Interviewer: What is the target, and where does the binder meet it?

Designer: It is a DUF4177 domain-containing protein from Lewinellaceae, possibly just one domain of it. The site centres on a helical stretch carrying acidic D26, E29 and D30 beside hydrophobic L32, I33 and L37, then runs through W40 into a strand with E41 and L42. All structures and binding effects here are computed, not measured in a laboratory.

Interviewer: The target sequence is: MNLKKYEYKIVEATRKGKWQSEIDVDANEDILIGLGLEGWELIQVSPHVQNNGLTAYLYYLKRELPPEDLV

The binder is a nanobody, numbered sequentially along its chain, and starts as: QVQLVESGGGSVQAGGSLRLSCAASGRSSSLVYIAWFRQAPGKERENVAVINLSRDKKYYAESVKGRFTISRDNAKNTVYLQMNSLKPEDTAVYYCAATAKPLIFALTENSVNYWGQGTQVTVSS

Structure prediction before any mutation:
Amino acid sequence: MNLKKYEYKIVEATRKGKWQSEIDVDANEDILIGLGLEGWELIQVSPHVQNNGLTAYLYYLKRELPPEDLV
Amino acid sequence: QVQLVESGGGSVQAGGSLRLSCAASGRSSSLVYIAWFRQAPGKERENVAVINLSRDKKYYAESVKGRFTISRDNAKNTVYLQMNSLKPEDTAVYYCAATAKPLIFALTENSVNYWGQGTQVTVSS
């Protein structure tokens, strides 16, 4: 039985401005499609309320590492 | 329900070109993204190009950027992959894929709604 190995990444969703919680949908499409083209899978989106009361959204991604024995 | 049919695969020498076609039929007007994936022997299927149909916006994996071009012909419900400057490492089965969801997250193998049967591309040195 071969165990799969993963790496992880957390990315903040791009907002329309630094004083706004509203996300920039077009910019985030570019980011997530670009990550998907490099093998990243989105696992979760979570809100995070910052100390200033604004909400940031975090993308949690994983990517399978290449098997070491393929080389 | 959507059907995807690929064509245009074959064998070429390194440095050559091929154009793949993906014809969509059925309820294809509901599609949001069309993508090309490829799978080389012993490797996992990987996404190489994506088109957002409503914005006509195109995205490429770094390994093919500058060599491959995704495009569409709305009159024929067809998406193309023009592959230039082909290398032996481009040898793979190429799959057309589509999703009807407006999902930023839908561009992995697990999130695709529709797959074609695949077409073989072989690049010899």
């Amino acid at each position: 039985m071969n165990l799969k190995k993963y790496e992880y990444k957390i990315v903040e969703a791009t907002r329309k401005g630094k004083w706004q919680s509203e996300i920039d949908v077009d910019a985030n499409e570019d980011i997530l499609i670009g990550l998907g083209l490099e093998g990243w899978e989105l696992i979760q989106v979570s809100p995070h309320v910052q100390n200033n009361g604004l909400t940031a959204y975090l993308y949690y991604l994983k990517r399978e590492l290449p098997p070491e024995d393929l080389v | 329900q959507v059907q995807l049919v690929e064509s245009g695969g074959g064998s070429v020498q390194a440095g050559g070109s091929l154009r793949l076609s993906c014809a969509a039929s059925g309820r294809s007007s509901s599609l949001v993204y069309i993508a090309w994936f490829r799978q080389a022997p012993g490797k996992e299927r990987e996404n190489v190009a994506v088109i957002n149909l409503s914005r006509d916006k195109k995205y490429y994996a770094e390994s093919v950027k500058g060599r491959f071009t995704i495009s569409r012909d709305n009159a024929k419900n067809t998406v193309y992959l023009q592959m230039n400057s082909l290398k032996p490492e481009d040898t793979a089965v190429y799959y057309c894929a589509a999703t009807a969801k407006p999902l930023i997250f839908a561009l992995t193998e697990n999130s695709v709604n529709y797959w074609g049967q695949g077409t073989q591309v072989t690049v010899s040195s």

Round one is Y33I/Y59E. What do those tyrosines do?

Designer: Both hydrogen-bond to the target's E29 and pack against its I33. Y33, in CDR1, also rests on E29, while Y59, in CDR2, bonds to and rests on D30. The variant is predicted to bind much worse, with no reliable pose. Losing both rings and adding an acid beside acids probably costs too much.

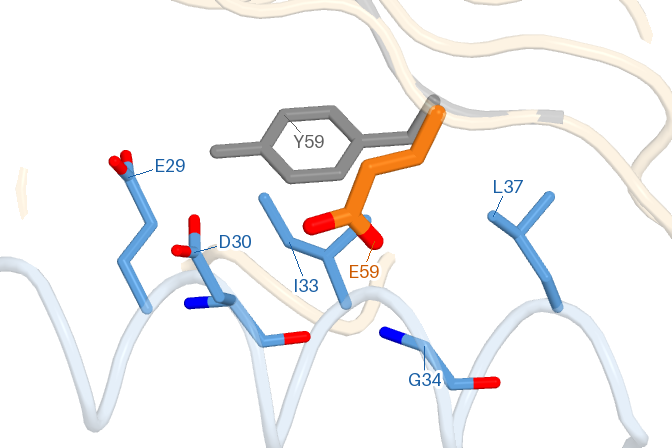
Y59E near target E29, D30 and I33, with the old side chain gray, the new one orange and target residues blue, as in all close-ups. In every panel, a dashed line is a polar contact in that particular model; some don't hold up in repeat predictions, and the text doesn't count them.

Interviewer: Back on the starting design, what about Y33R/T108F?

Designer: Y33 has those same contacts, and T108, in CDR3, grazes the target's W40 and E41. Much worse binding is predicted, and the placement is uncertain. Arginine suits acids in principle, but may not replace the ring's packing. The bulky phenylalanine could also be responsible.

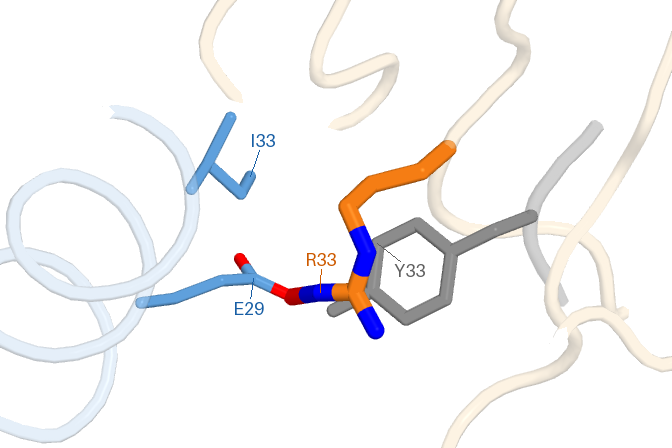
Y33R beside target E29 and I33.

Interviewer: And I104L/A106T, both in CDR3?

Designer: I104 only brushes the target's E29 and L32, and A106 has no steady contact. This pair is predicted to bind better and becomes the best design so far. L104 packs on target L32 and the target's own Y59. T106 packs on L32, G36 and W40 and hydrogen-bonds to the backbone of W40 and L42. Together these contacts seem to outweigh the loss of binder Y59's bond to E29.

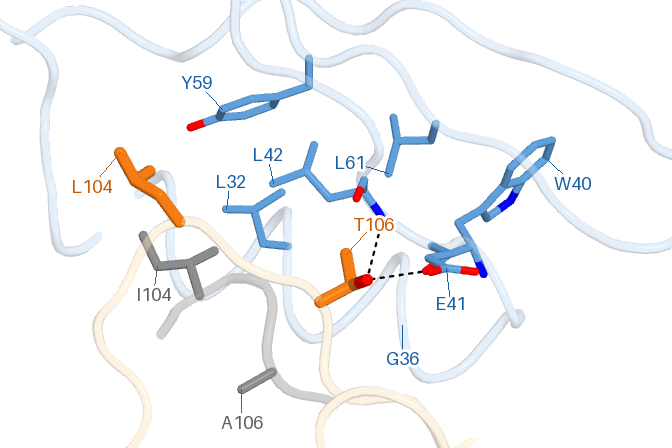
I104L/A106T among target L32, G36, W40, L42 and Y59.

Interviewer: Building on that, what does L31I/T108V do?

Designer: L31, in CDR1, has no lasting contact, while T108 skims the target's G36, W40 and E41. The prediction is much worse binding, without a trustworthy pose. The contacts don't explain so large a response to such mild mutations.

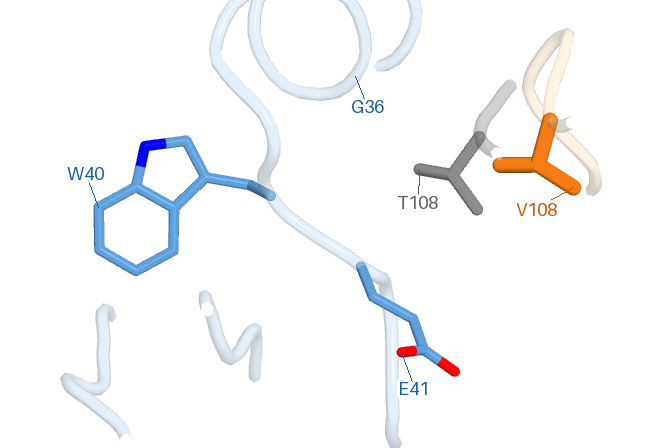
T108V near target G36, W40 and E41.

Interviewer: Round five is K57V/T108R.

Designer: K57, in CDR2, forms a salt bridge with the target's D30, and T108 has the same light contacts. It is predicted to bind much worse, and no convincing complex forms. Valine cannot keep the bridge, and arginine may be too long for position 108.

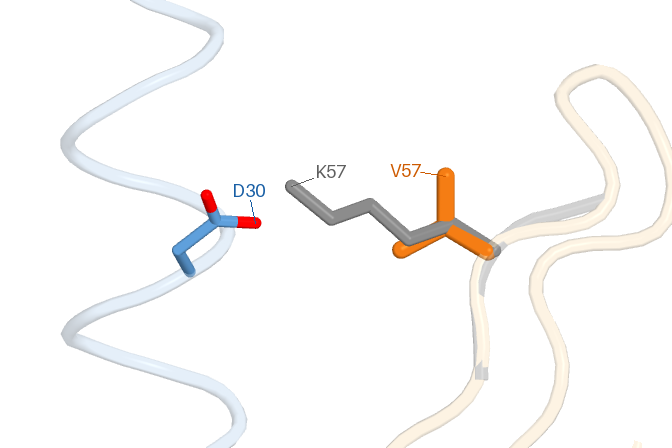
K57V beside target D30.

Interviewer: How about R55N/T106W/L107E?

Designer: R55, in CDR2, packs on the target's D26 and forms salt bridges with D26 and E29. T106 holds the backbone of W40 and L42, and L107 grazes I33 and G36. Predicted binding is much worse, with the pose unresolved. Plausible causes are the lost positive charge, a large ring in threonine's space, and an acid facing a hydrophobic patch.

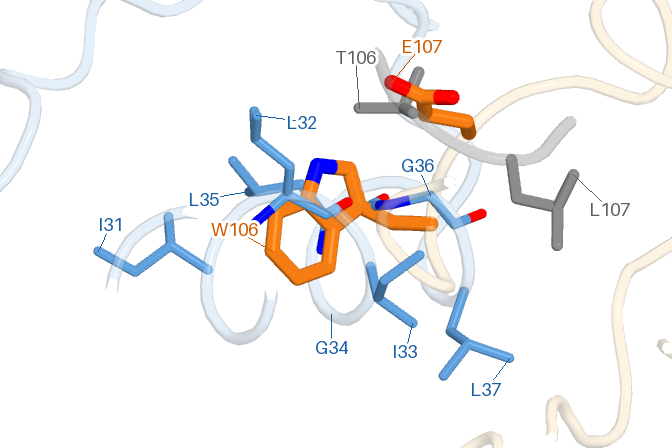
T106W/L107E near target L32, I33, G36 and L37.

Interviewer: And L104M/T106M/L107Y?

Designer: L104 packs on the target's L32 and Y59, with T106 and L107 as just described. This too is predicted to bind much worse and lacks a dependable pose. Methionine has no hydroxyl to offer the target's backbone, though either accompanying mutation may contribute.

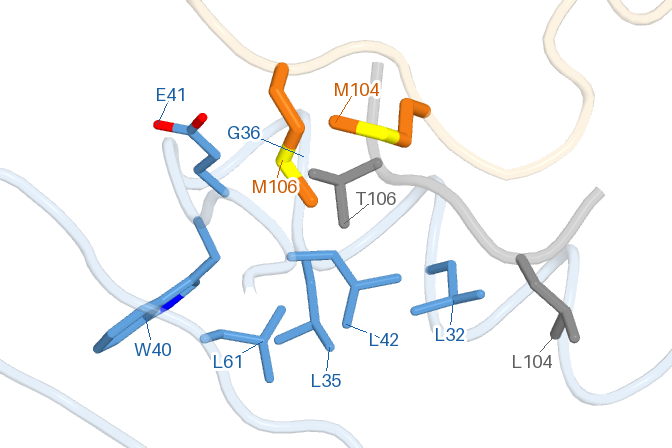
L104M/T106M near target L32, G36, W40 and L42.

Interviewer: What happens with Y59R/T106I/L107F?

Designer: Binder Y59 bonds to the target's D30 and packs on D30 and I33, T106 makes its backbone bonds, and L107 makes light contact. The model predicts much worse binding and cannot place the binder firmly. Isoleucine keeps threonine's branching without its hydroxyl, again suggesting that group matters, but Y59's ring is lost too.

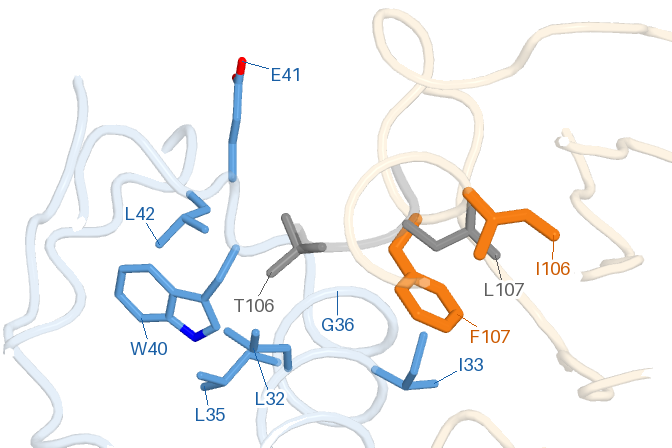
T106I/L107F near target L32, I33, W40 and L42.

Interviewer: Round nine is Y33D/R55N.

Designer: Y33 bonds to the target's E29 and packs on I33, while R55 pairs with D26 and E29. The result is predicted to bind much worse, with no settled pose. Adding an acid and removing a base likely makes this acidic surface repellent.

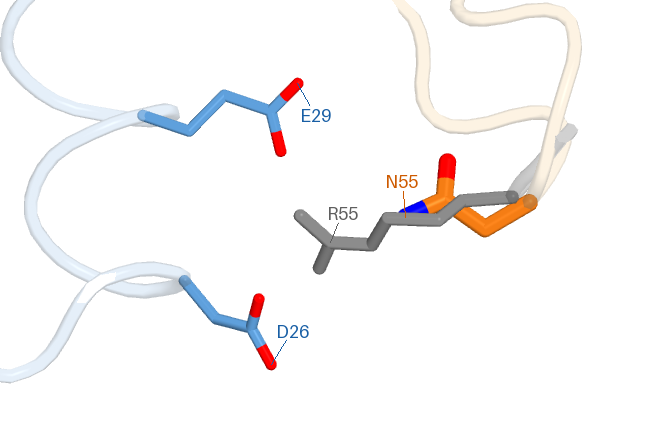
R55N beside target D26 and E29.

Interviewer: Next comes P102K/F105I/T108V, all in CDR3.

Designer: P102 has no steady contact, F105 by now only brushes the target's L32 and L42, and T108 skims G36, W40 and E41. Better binding is predicted, so all three are carried forward. V108 packs on G39 and E41, I105 lightly touches L32, I33 and L42, and K102 stays uninvolved. Binder R55 also gains packing on E29, and L107 on I33. The loop may sit more snugly. T108V also appeared in round four, so its effect evidently depends on its partners, or L31I was the problem there.

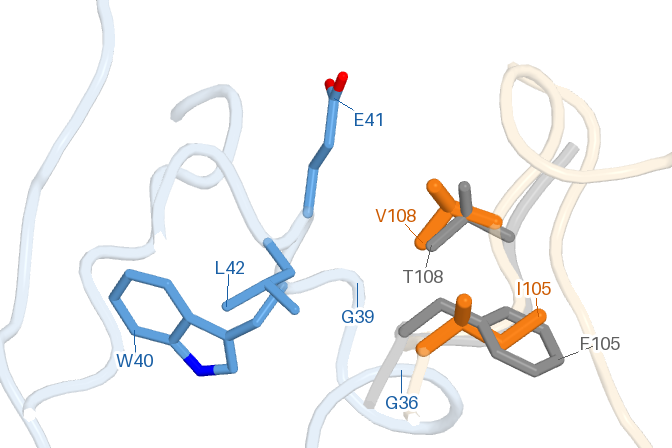
F105I/T108V near target G36, G39, E41 and L42.

Interviewer: From there, what about L107I/N110S?

Designer: L107 packs on the target's I33, and N110, also in CDR3, hardly reaches E41. The pair is predicted to bind better, giving a new best design so far. I107 keeps the I33 contact, S110 hydrogen-bonds to E41, and V108 adds packing on G36, although R55 stops packing on D26 and E29. Serine's short hydroxyl arm may suit that carboxylate, but neither mutation is tested alone.

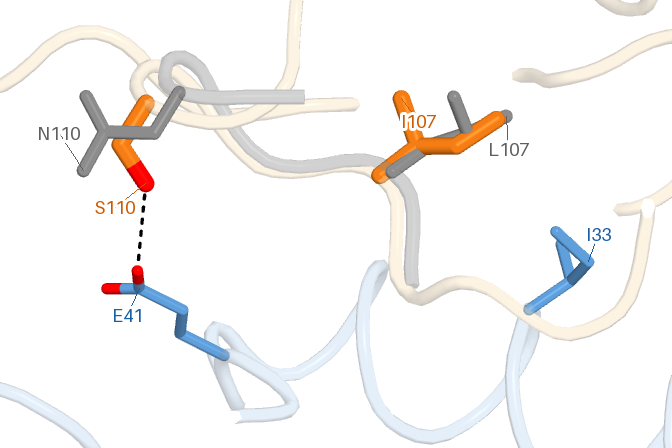
L107I/N110S beside target I33 and E41.

Interviewer: And L104K/I107V?

Designer: L104 now lies against the target's N28, E29 and L32, and I107 against I33. This variant is predicted to bind much worse. K104 finds no steady contact, and V107 merely brushes G36. T106 loses its packing on W40 and L42 and its bond to L42's backbone, while R55 gains packing on D26 and I105 on L32. The two hydrophobic side chains probably help seat the loop between them.

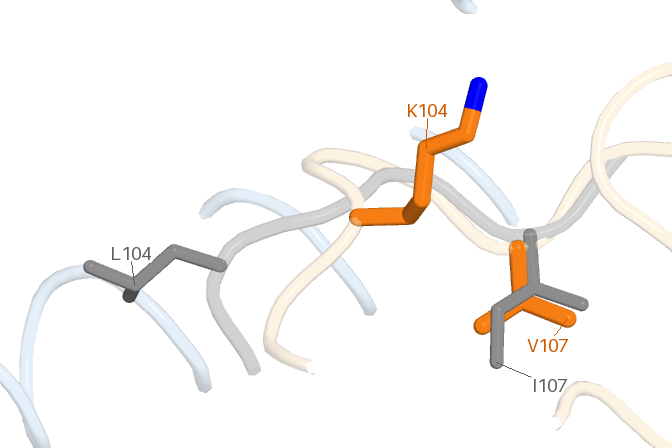
L104K/I107V, with no target residue close enough to draw.

Interviewer: Round thirteen is V32N/L103R.

Designer: V32, in CDR1, has no steady contact, and L103, in CDR3, grazes the target's V25 and E29. The prediction is better binding, and both mutations stay. R103 forms salt bridges with D26 and E29, while N32 remains out of contact. L104 gains packing on V25, and R55 on D26. Charge pairing is the likeliest reason, though an indirect effect of N32 cannot be excluded.

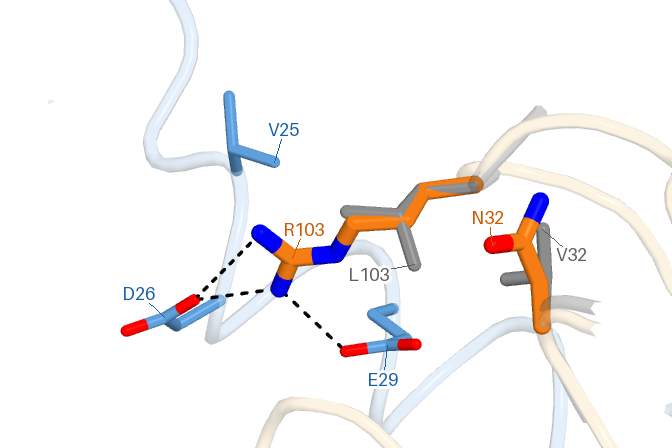
V32N/L103R with target V25, D26 and E29.

Interviewer: What does L104V/I105L do to that design?

Designer: L104 packs on the target's V25, N28, E29 and L32, while I105 lightly touches L32, I33 and L42. It is predicted to bind worse. V104 only brushes target L32, L42, V45 and Y59, and L105 keeps the same light contacts. R103 gains packing on V25, but valine seems too short to replace leucine.

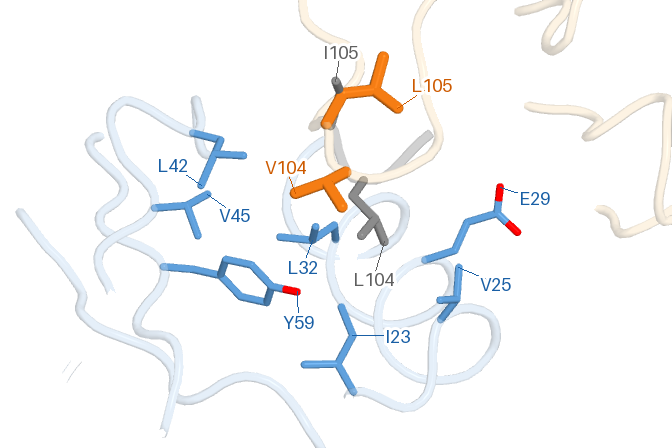
L104V/I105L near target V25, E29, L32 and L42.

Interviewer: And K57H/Y59K, in CDR2?

Designer: K57 now just grazes the target's D30, while binder Y59 bonds to it and packs on D30 and I33. Much worse binding is predicted, with no credible pose. Y59 has the larger role, so its loss is the likelier cause: a charge may not substitute for a ring that both packs and bonds.

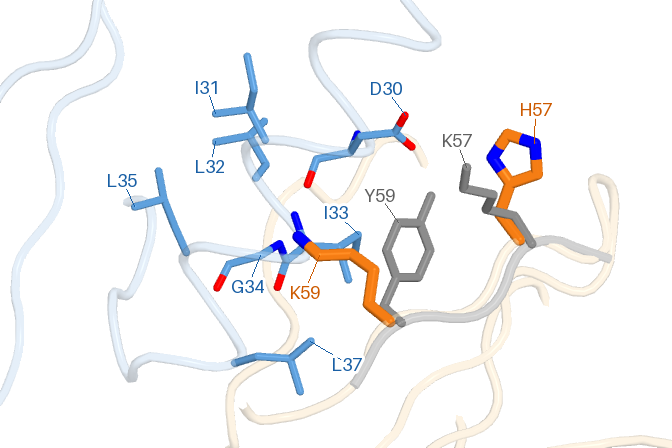
K57H/Y59K near target D30, I33 and L37.

Interviewer: What about Y33I/R55D?

Designer: Y33 still engages the target's E29 and I33, and R55 now forms salt bridges with D26, E29 and D30. The variant is predicted to bind much worse, its placement unclear. Aspartate would face three like charges, and isoleucine cannot keep the hydrogen bond.

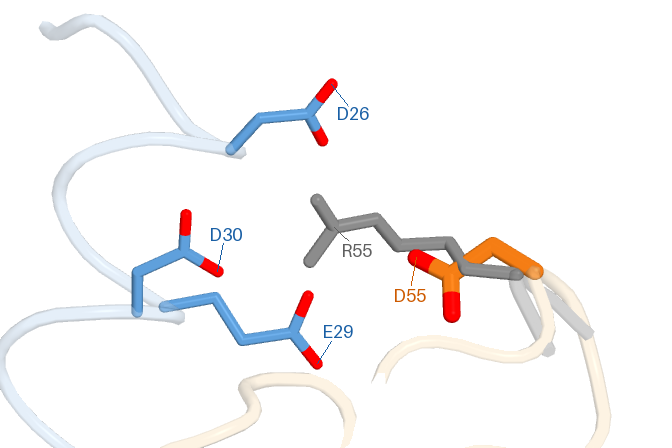
R55D facing target D26, E29 and D30.

Interviewer: Round seventeen is N52K/R103L/I105R.

Designer: N52, in CDR2, hydrogen-bonds to the target's E29, R103 pairs with D26 and E29, and I105 sits lightly against L32, I33 and L42. Predicted binding is much worse, and no stable pose emerges. Despite the added positive charge, R103's bridges are removed and arginine would land by hydrophobic residues, so where the charge sits appears to matter.

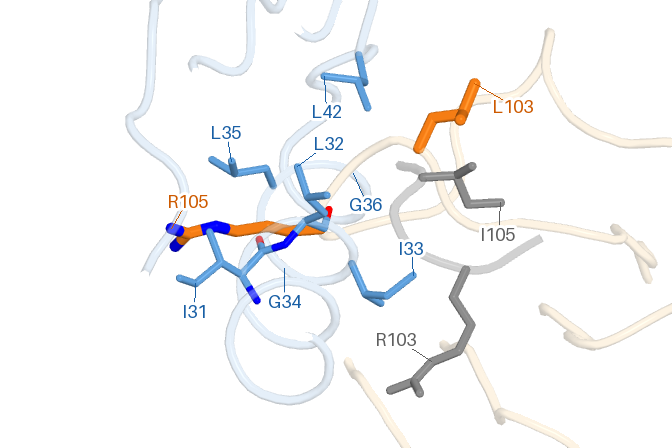
R103L/I105R near target L32, I33 and L42.

Interviewer: And R55F/S110T?

Designer: R55 pairs with the target's three helical acids, and S110 bonds to E41. This is predicted to bind much worse, again without a reliable pose. Threonine retains a hydroxyl, so suspicion falls mainly on the lost arginine.

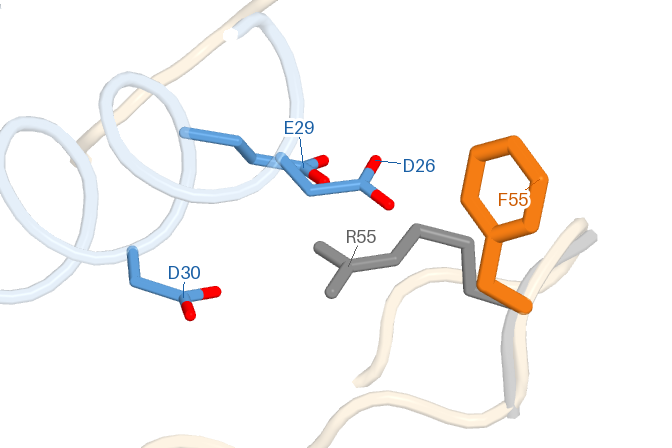
R55F near target D26, E29 and D30.

Interviewer: Which design is best overall?

Designer: The one from round thirteen, carrying V32N/P102K/L103R/I104L/F105I/A106T/L107I/T108V/N110S. It is predicted to bind much better than the start, with a confidently modelled interface.

Its sequence is: QVQLVESGGGSVQAGGSLRLSCAASGRSSSLNYIAWFRQAPGKERENVAVINLSRDKKYYAESVKGRFTISRDNAKNTVYLQMNSLKPEDTAVYYCAATAKKRLITIVESSVNYWGQGTQVTVSS

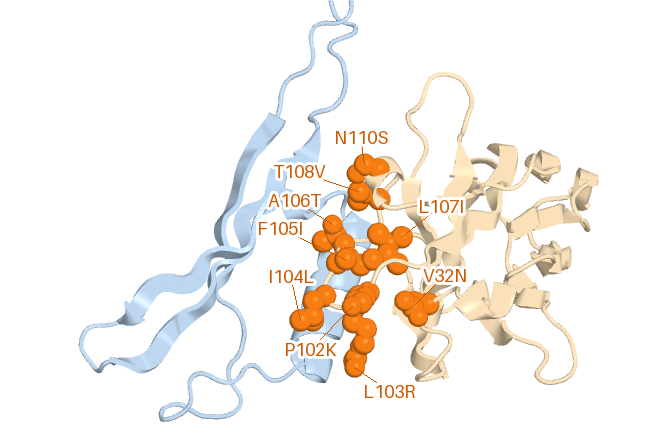
The whole final complex, with the target pale blue, the binder pale orange and side chains that differ from the start as orange spheres.

Interviewer: So what does this target want from a binder?

Designer: The predictions favor arginines at binder positions 55 and 103 facing the target's D26 and E29, with R55 also reaching D30. They favor tyrosines at 33 and 59, which bond to those helical acids while packing on I33, and N52 bonding to E29. Framework N47 and CDR2's V50 cover target L37.

Along CDR3, they favor leucine at 104 against target V25 and L32, isoleucine at 107 against I33, and valine at 108 against G36 and E41. Small hydroxyl side chains suit position 106, for the backbone of W40 and L42, and position 110, for E41.

They disfavor acids facing the acidic helix, charges at 104, 105 or 107, shortening L104, bulky replacements for T106, and giving up either tyrosine or arginine. Because the mutations always come in groups, each single-position preference remains an inference.